Engineer: The target is an FF domain-containing protein from Rhabditomorpha.

Target sequence: MLDKTRKESLYDDHIKSLERKRRDAFFHVLDNHEKITPMMRWRDAKRIIQDEEETFMKVASNSERKVEKDFRDWQERRHDQLTDEFKEMLSETKIITHKSKKLMEEGEQHMKDILAVLENDKRWVRMTAMSPSERDRMLEDHIDILNRKGTPPPPTQQERERRKL

Starting minibinder: MSEAAARGRRLLRLFLIKARRELERGLMTPDEVEAEYERQFGPPPDDASPEDLAELEARYRELIARARRRAA

Structure prediction before any mutation:
Amino acid sequence: MLDKTRKESLYDDHIKSLERKRRDAFFHVLDNHEKITPMMRWRDAKRIIQDEEETFMKVASNSERKVEKDFRDWQERRHDQLTDEFKEMLSETKIITHKSKKLMEEGEQHMKDILAVLENDKRWVRMTAMSPSERDRMLEDHIDILNRKGTPPPPTQQERERRKL
Amino acid sequence: MSEAAARGRRLLRLFLIKARRELERGLMTPDEVEAEYERQFGPPPDDASPEDLAELEARYRELIARARRRAA
């Protein structure tokens, strides 16, 4: 027979394994749900899950506070995943250059051309479903970043003094 | 014009371009566009805007009015 300390350790490992499996199943359901986004309040997501998901009984077997915590952890991971994928998409999009900021100020055609390229990408579609406002802000931020990199910053006062040495 | 104001103007122009495409394709309703506009920019002003924004605000009002006429 296992001693008391070994029995407690094996039981704890088993409980952790069950909790991880439940959490992974919950995240899988959330990742694949068409109406649930990482920007959504738990209250609203819970209502949708209760109305539409047959697996809710497995989730409800735990305390609501633990389910809500898992939802908040999922929100953070999912938001980061979608935004990271969106940033990667932007970095791969060659039509967006350091000149794009000025071209967009001069007319609408450059932005229309950018949108025609981006709207067919699944990463654009997923970000749009999550938050159109964040999508647009990230696009503008990317354009601003490229504009600044294409124009070298002026030297700092400290850099100017080092150059004279 | 300040850099913050210039950024805000570019975001409004982007919004208008995208909203027109969504409305023409039937992917958004005028009510959904108005809700998103208010979420991003606040309620549209009643008073005259600065000249550089007045044109964009007029385009927004026309866009919504045209979309509502099609829906009627």

Analyst: Every structure and binding outcome here is computed, and none is measured.

Engineer: Would one expect the binder's Arg21→Phe variant to bind less well than the starting design?

Analyst: Yes, much weaker binding is predicted. Arg21, on the binder's first helix, forms a salt bridge with target Glu119. Phenylalanine has no charge to offer that carboxylate, which may be why the variant has no reliably predicted placement. The starting design remains the current lead.

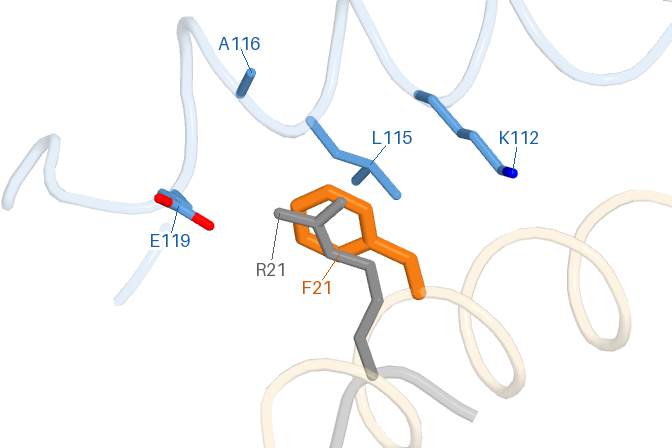
Arg21→Phe near target Lys112, Leu115 and Glu119, with the old side chain gray, the new one orange and target residues blue. Each close-up shows one of several predicted models, with close polar atoms joined by dashes; the text goes by what most predictions agree on, which may be fewer bonds.

Engineer: Hypothetically, would Arg10→Ser/Arg25→Gly make predicted binding worse or better?

Analyst: Far worse, by prediction. On the first helix, Arg10 pairs with target Glu105, Glu140 and Asp144, and Arg25 with target Glu119. Both charges disappear, glycine tends to loosen a helix, and no dependable complex emerges. The two replacements' effects can't be separated.

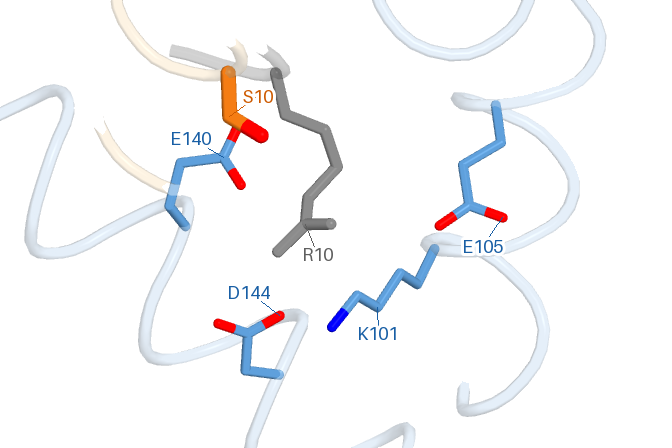
Arg10→Ser with target Lys101, Glu105, Glu140 and Asp144.

Engineer: Any binding benefit from Arg10→Met alone?

Analyst: None, it's a predicted liability, and the binder's placement is again uncertain. Methionine could mimic arginine's packing against target Glu140 and avoids the like charge of target Lys101, but it cannot form salt bridges. I infer that attraction to the acidic patch outweighs that repulsion.

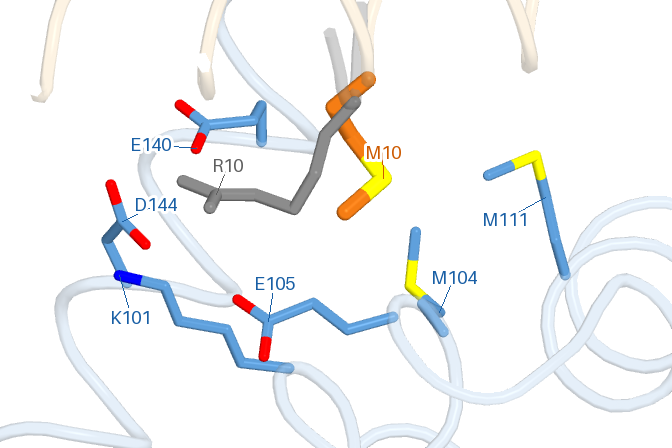
Arg10→Met with target Lys101, Met104, Glu105, Glu140 and Asp144.

Engineer: Should we expect Glu38→Arg to bind less well than the current lead?

Analyst: No, better binding is expected, and this becomes the current lead. Position 38 is on the binder's second helix, and neither side chain touches the target consistently, so contacts don't explain the gain. A more positive binder might suit this largely acidic site, but that is conjecture.

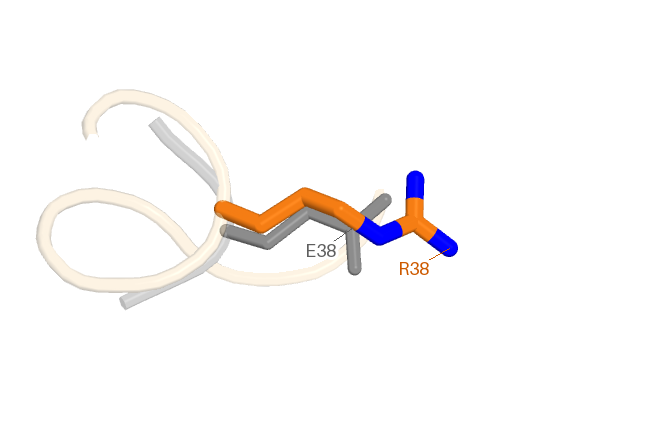
Glu38→Arg, with no target residue close enough to be drawn.

Engineer: Would Arg59→Ala be predicted to make it a worse binder or a better one?

Analyst: A much worse one, as modelled. Arg59 reaches from the binder's third helix to form a salt bridge with target Glu108, whereas alanine makes no lasting contact. That link seems to be an important anchor, although it comes from outside the main binding helix.

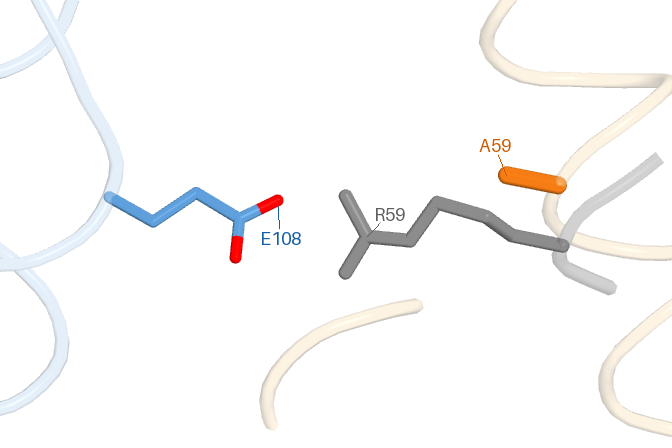
Arg59→Ala with target Glu108.

Engineer: Is there anything to gain from Arg21→Ile?

Analyst: No, binding is predicted to weaken. Isoleucine gives up the salt bridge with target Glu119 and rests against target Lys112 and Leu115. Elsewhere, binder Leu14 picks up target Leu139, and binder Arg20 pairs with target Glu108. These additions apparently don't repay the lost bridge.

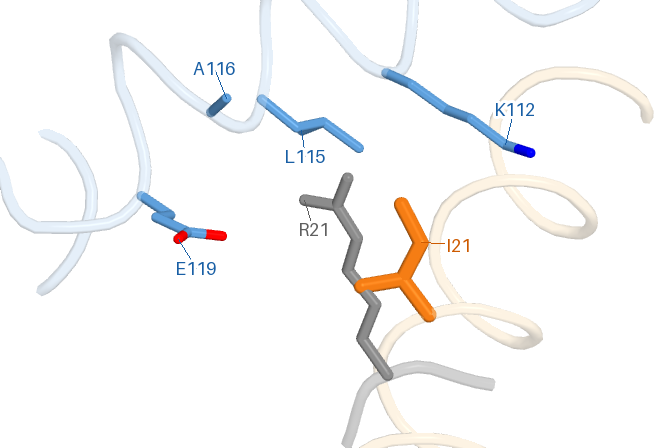
Arg21→Ile with target Lys112, Leu115, Ala116 and Glu119.

Engineer: Is weaker binding predicted for Arg25→Ile/Gln40→Asn?

Analyst: Yes, far weaker binding is predicted, with no trustworthy docked arrangement. Isoleucine can't reproduce Arg25's salt bridge to target Glu119. Gln40, on the second helix, lies against target Ser133, and the shorter asparagine may not reach. Either replacement, or both, could be responsible.

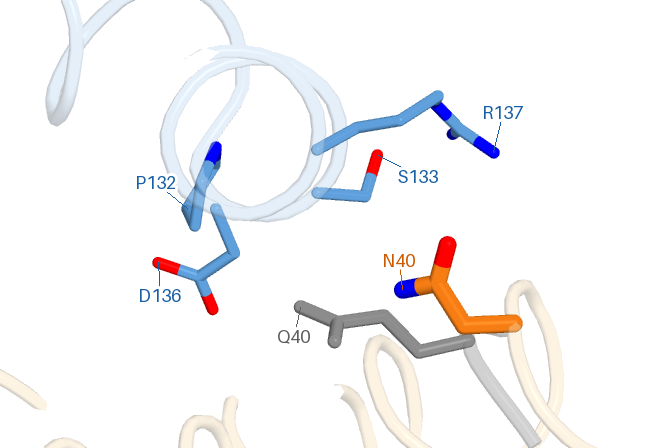
Gln40→Asn with target Pro132, Ser133, Asp136 and Arg137.

Engineer: In principle, is Arg21→Lys worse for predicted binding or better?

Analyst: Worse, the prediction says, even though lysine keeps the salt bridge with target Glu119. The contacts alone don't account for that. With phenylalanine and isoleucine also falling short, the position may need arginine's reach and broad, hydrogen-bonding guanidinium group as well as its charge.

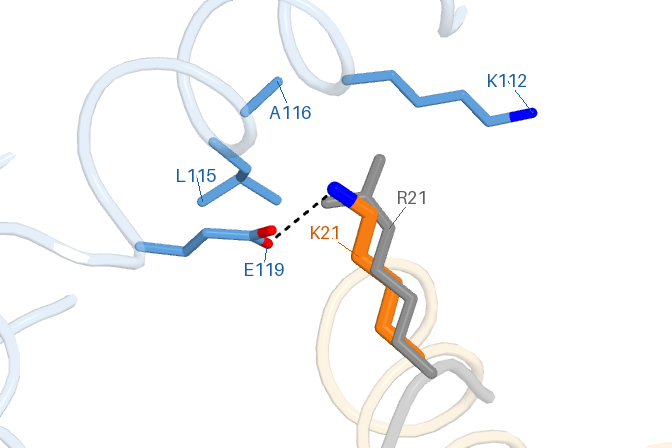
Arg21→Lys with target Lys112, Leu115, Ala116 and Glu119.

Engineer: Any benefit from Arg13→Lys/Leu14→Thr?

Analyst: None. It's a large predicted liability, and the complex can't be modelled with confidence. In the current lead's first helix, Arg13 hydrogen-bonds to the backbone of target Met104, while Leu14 nestles against target Met111, Leu115 and Asp136. Lysine has fewer hydrogen-bonding options, and threonine is smaller, more polar and less suited to a helix. Which matters more is unresolved.

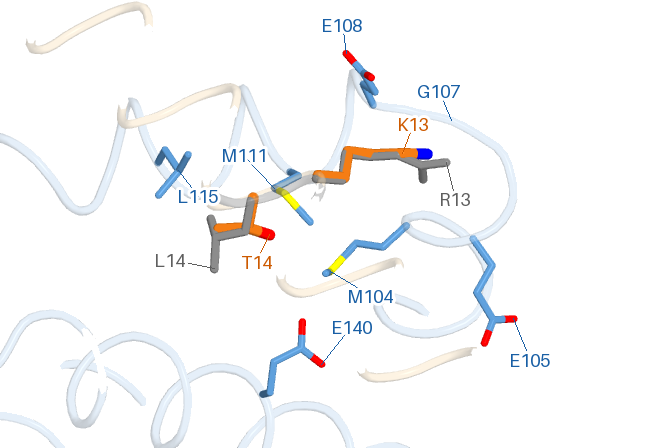
Arg13→Lys/Leu14→Thr laid onto the earlier design's pose, with target Met104, Glu108, Met111 and Leu115.

Engineer: Is Arg7→Val/Gln40→Glu expected to bind less well than the current lead?

Analyst: Yes, much less well in the prediction, which finds no convincing fit. Arg7, early in the first helix, forms salt bridges with target Asp141 and Asp144 that valine cannot make. Gln40 touches target Ser133, and glutamate there would bring negative charge near target Asp136. Both are plausible costs, but neither is isolated.

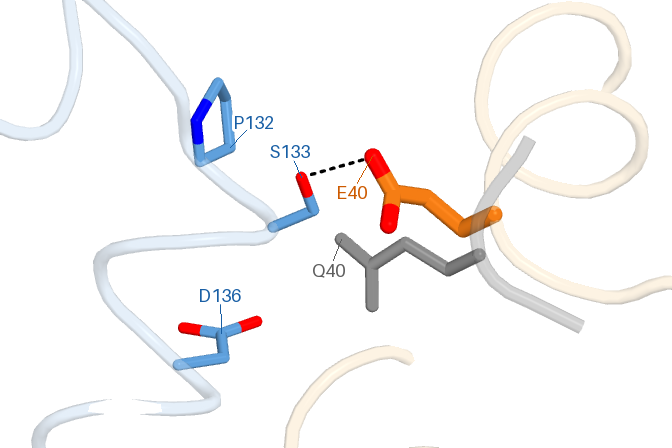
Gln40→Glu with target Pro132, Ser133 and Asp136.

Engineer: Hypothetically, would Lys18→Ala hurt binding or help it?

Analyst: It is predicted to help, and becomes the current lead, keeping Arg38. Lys18, on the first helix, presses against target Leu115, Trp124 and Arg135 and pairs with target Asp136, but its charge sits close to that of Arg135. Alanine only grazes Leu115 and Arg135. Meanwhile binder Glu22 gains a salt bridge with target Arg135, binder Leu14 reaches target Leu139, and binder Arg25 hydrogen-bonds to the backbone of target Glu119. Removing bulk and repulsion probably lets the helix settle better.

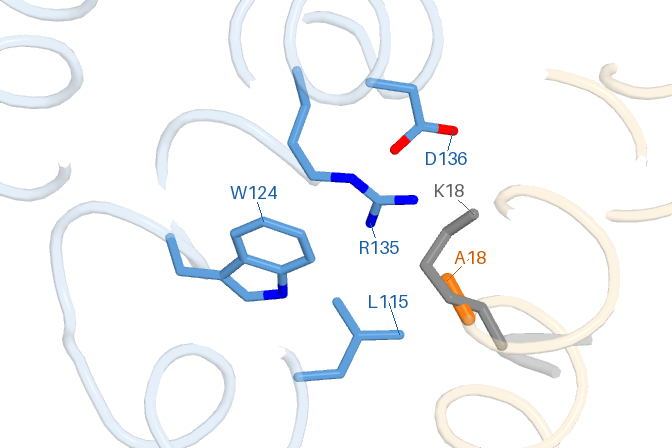
Lys18→Ala with target Leu115, Trp124, Arg135 and Asp136.

Engineer: Does binding profit from Leu11→Phe?

Analyst: No, it is computed to suffer. Phenylalanine meets the same target residues from the first helix as leucine does, Asp136, Arg137 and Glu140, but neighboring binder Arg10 no longer packs against Glu140. The larger ring may crowd this polar surface without adding anything useful.

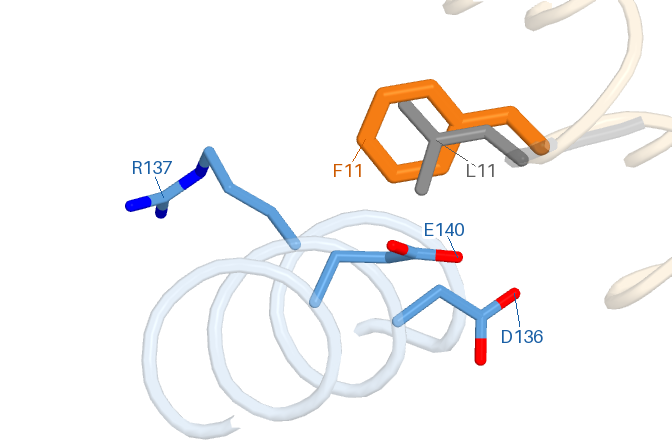
Leu11→Phe with target Asp136, Arg137 and Glu140.

Engineer: Would one anticipate a drop in predicted binding with Ile17→Val?

Analyst: No, comparable binding is expected, so the current lead stays. Ile17, on the first helix, touches target Glu108, Met111 and Leu115. The smaller valine loses Glu108 but keeps the hydrophobic partners, which suggests that they supply most of this position's value.

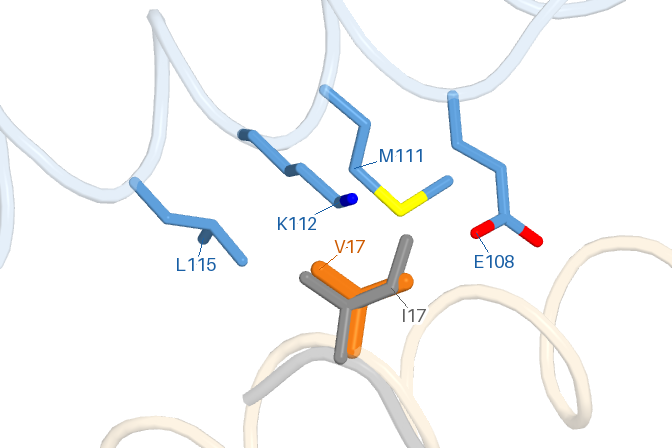
Ile17→Val with target Glu108, Met111, Lys112 and Leu115.

Engineer: Would Leu14→Arg leave the binder worse off or better?

Analyst: Far worse off in predicted binding, with no well-defined position on the target. Leu14 sits among target Met111, Leu115, Leu139 and Asp136. Despite the nearby acid, this patch is mostly hydrophobic, and burying a long, charged side chain there is probably costly.

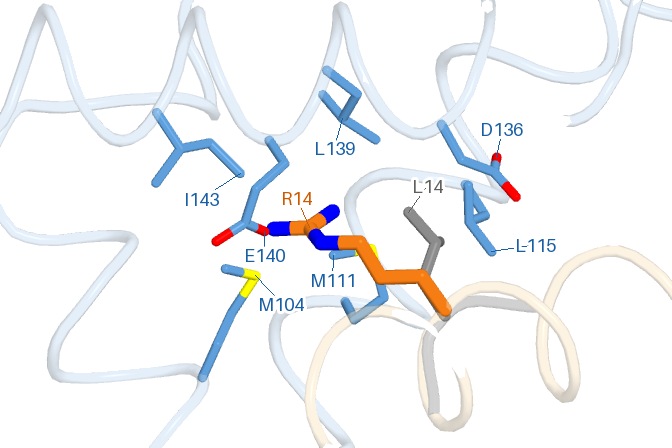
Leu14→Arg laid onto the earlier design's pose, with target Met111, Leu115, Asp136 and Leu139.

Engineer: Any binding benefit from Ile17→Leu/Ser49→Pro?

Analyst: Yes, a predicted benefit, and both join Ala18 and Arg38 in the current lead. Leu17 keeps target Glu108 and Met111 and trades Leu115 for Lys112. Position 49 is in a binder loop and has no stable target contact before or after. Leucine favors helices more than isoleucine does, and proline may stiffen the loop, but neither can take the credit alone.

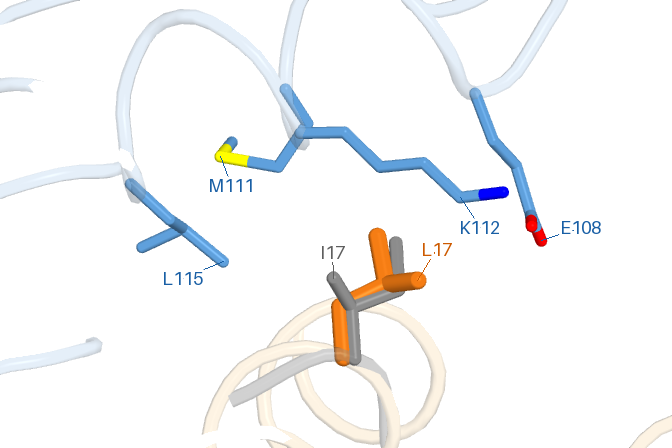
Ile17→Leu with target Glu108, Met111, Lys112 and Leu115.

Engineer: Should we expect Arg13→Tyr/Arg59→His to bind less well?

Analyst: Yes, much weaker binding is predicted. In the current lead, both arginines form salt bridges with target Glu108. Tyr13 lies against Glu108 and target Met111 without a charge, and His59 has no persistent contact. Binder Leu17 shifts from target Glu108 to Leu115, and binder Arg21 takes over from Arg25 in packing against target Glu119. Losing the bridges to Glu108 is the likely cause, consistent with Arg59→Ala, though tyrosine's share is unknown.

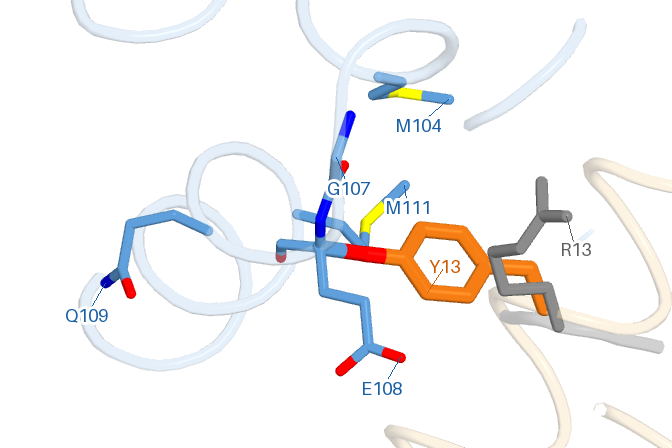
Arg13→Tyr with target Met104, Gly107, Glu108 and Met111.

Engineer: Hypothetically, is predicted binding worse or better with Phe15→Lys?

Analyst: Worse, as computed. Phe15, on the first helix, only brushes target Asp136, while lysine packs against it and forms a salt bridge. Binder Arg7 also gains contact with target Glu140, and binder Arg10 with target Lys101 and Met104. These additions don't explain the decline. Perhaps phenylalanine supports the binder's own fold.

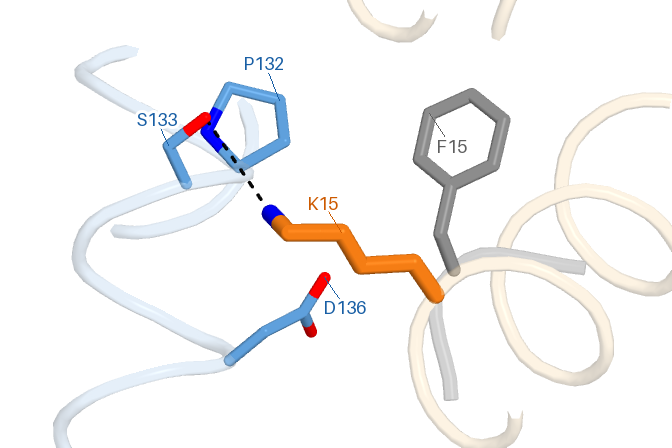
Phe15→Lys with target Pro132, Ser133 and Asp136.

Engineer: Which design comes out best overall?

Analyst: The one carrying Ile17→Leu/Lys18→Ala/Glu38→Arg/Ser49→Pro. It is predicted to bind far better than the starting design, with a confidently modelled interface.

Final sequence: MSEAAARGRRLLRLFLLAARRELERGLMTPDEVEAEYRRQFGPPPDDAPPEDLAELEARYRELIARARRRAA

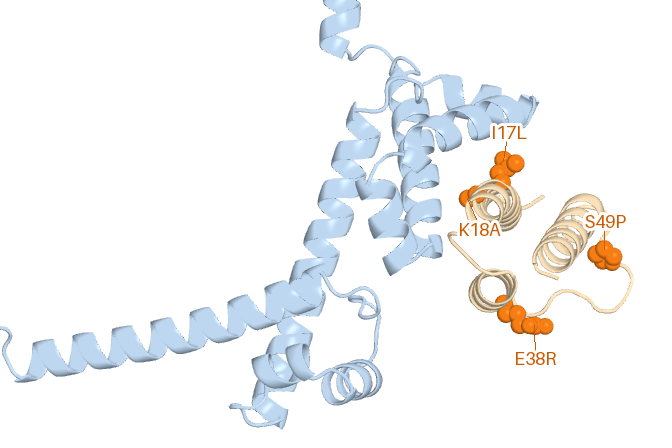
The whole final complex, with the target pale blue, the binder pale orange and side chains that differ from the start as orange spheres.

Engineer: What does this target want from a binder?

Analyst: The predictions favor a helix with a hydrophobic center flanked by arginines. Binder Leu14 covers target Met111, Leu115 and Leu139, with a nonpolar, aliphatic residue beside it at 17. Leucine suits position 11 better than phenylalanine. A small residue at 18 appears to let binder Glu22 pair with target Arg135.

Around that center, binder Arg7 meets target Asp141 and Asp144, Arg10 meets target Glu140, Arg13 and Arg59 meet target Glu108, and Arg21 and Arg25 meet target Glu119. The evidence is clearest for Arg10, Arg21 and Arg59, each replaced on its own. On the second helix, binder Glu36 rests on target Pro132, and Arg39 and Gln40 contact target Ser133, though their individual value is unsettled. Arg38 is favored without direct contact, and Pro49 only in company with Leu17.

The predictions argue against removing the interface arginines, against even lysine at 21, and against positive charge at 14, 15 or 18. An added salt bridge or extra packing does not by itself mean stronger predicted binding.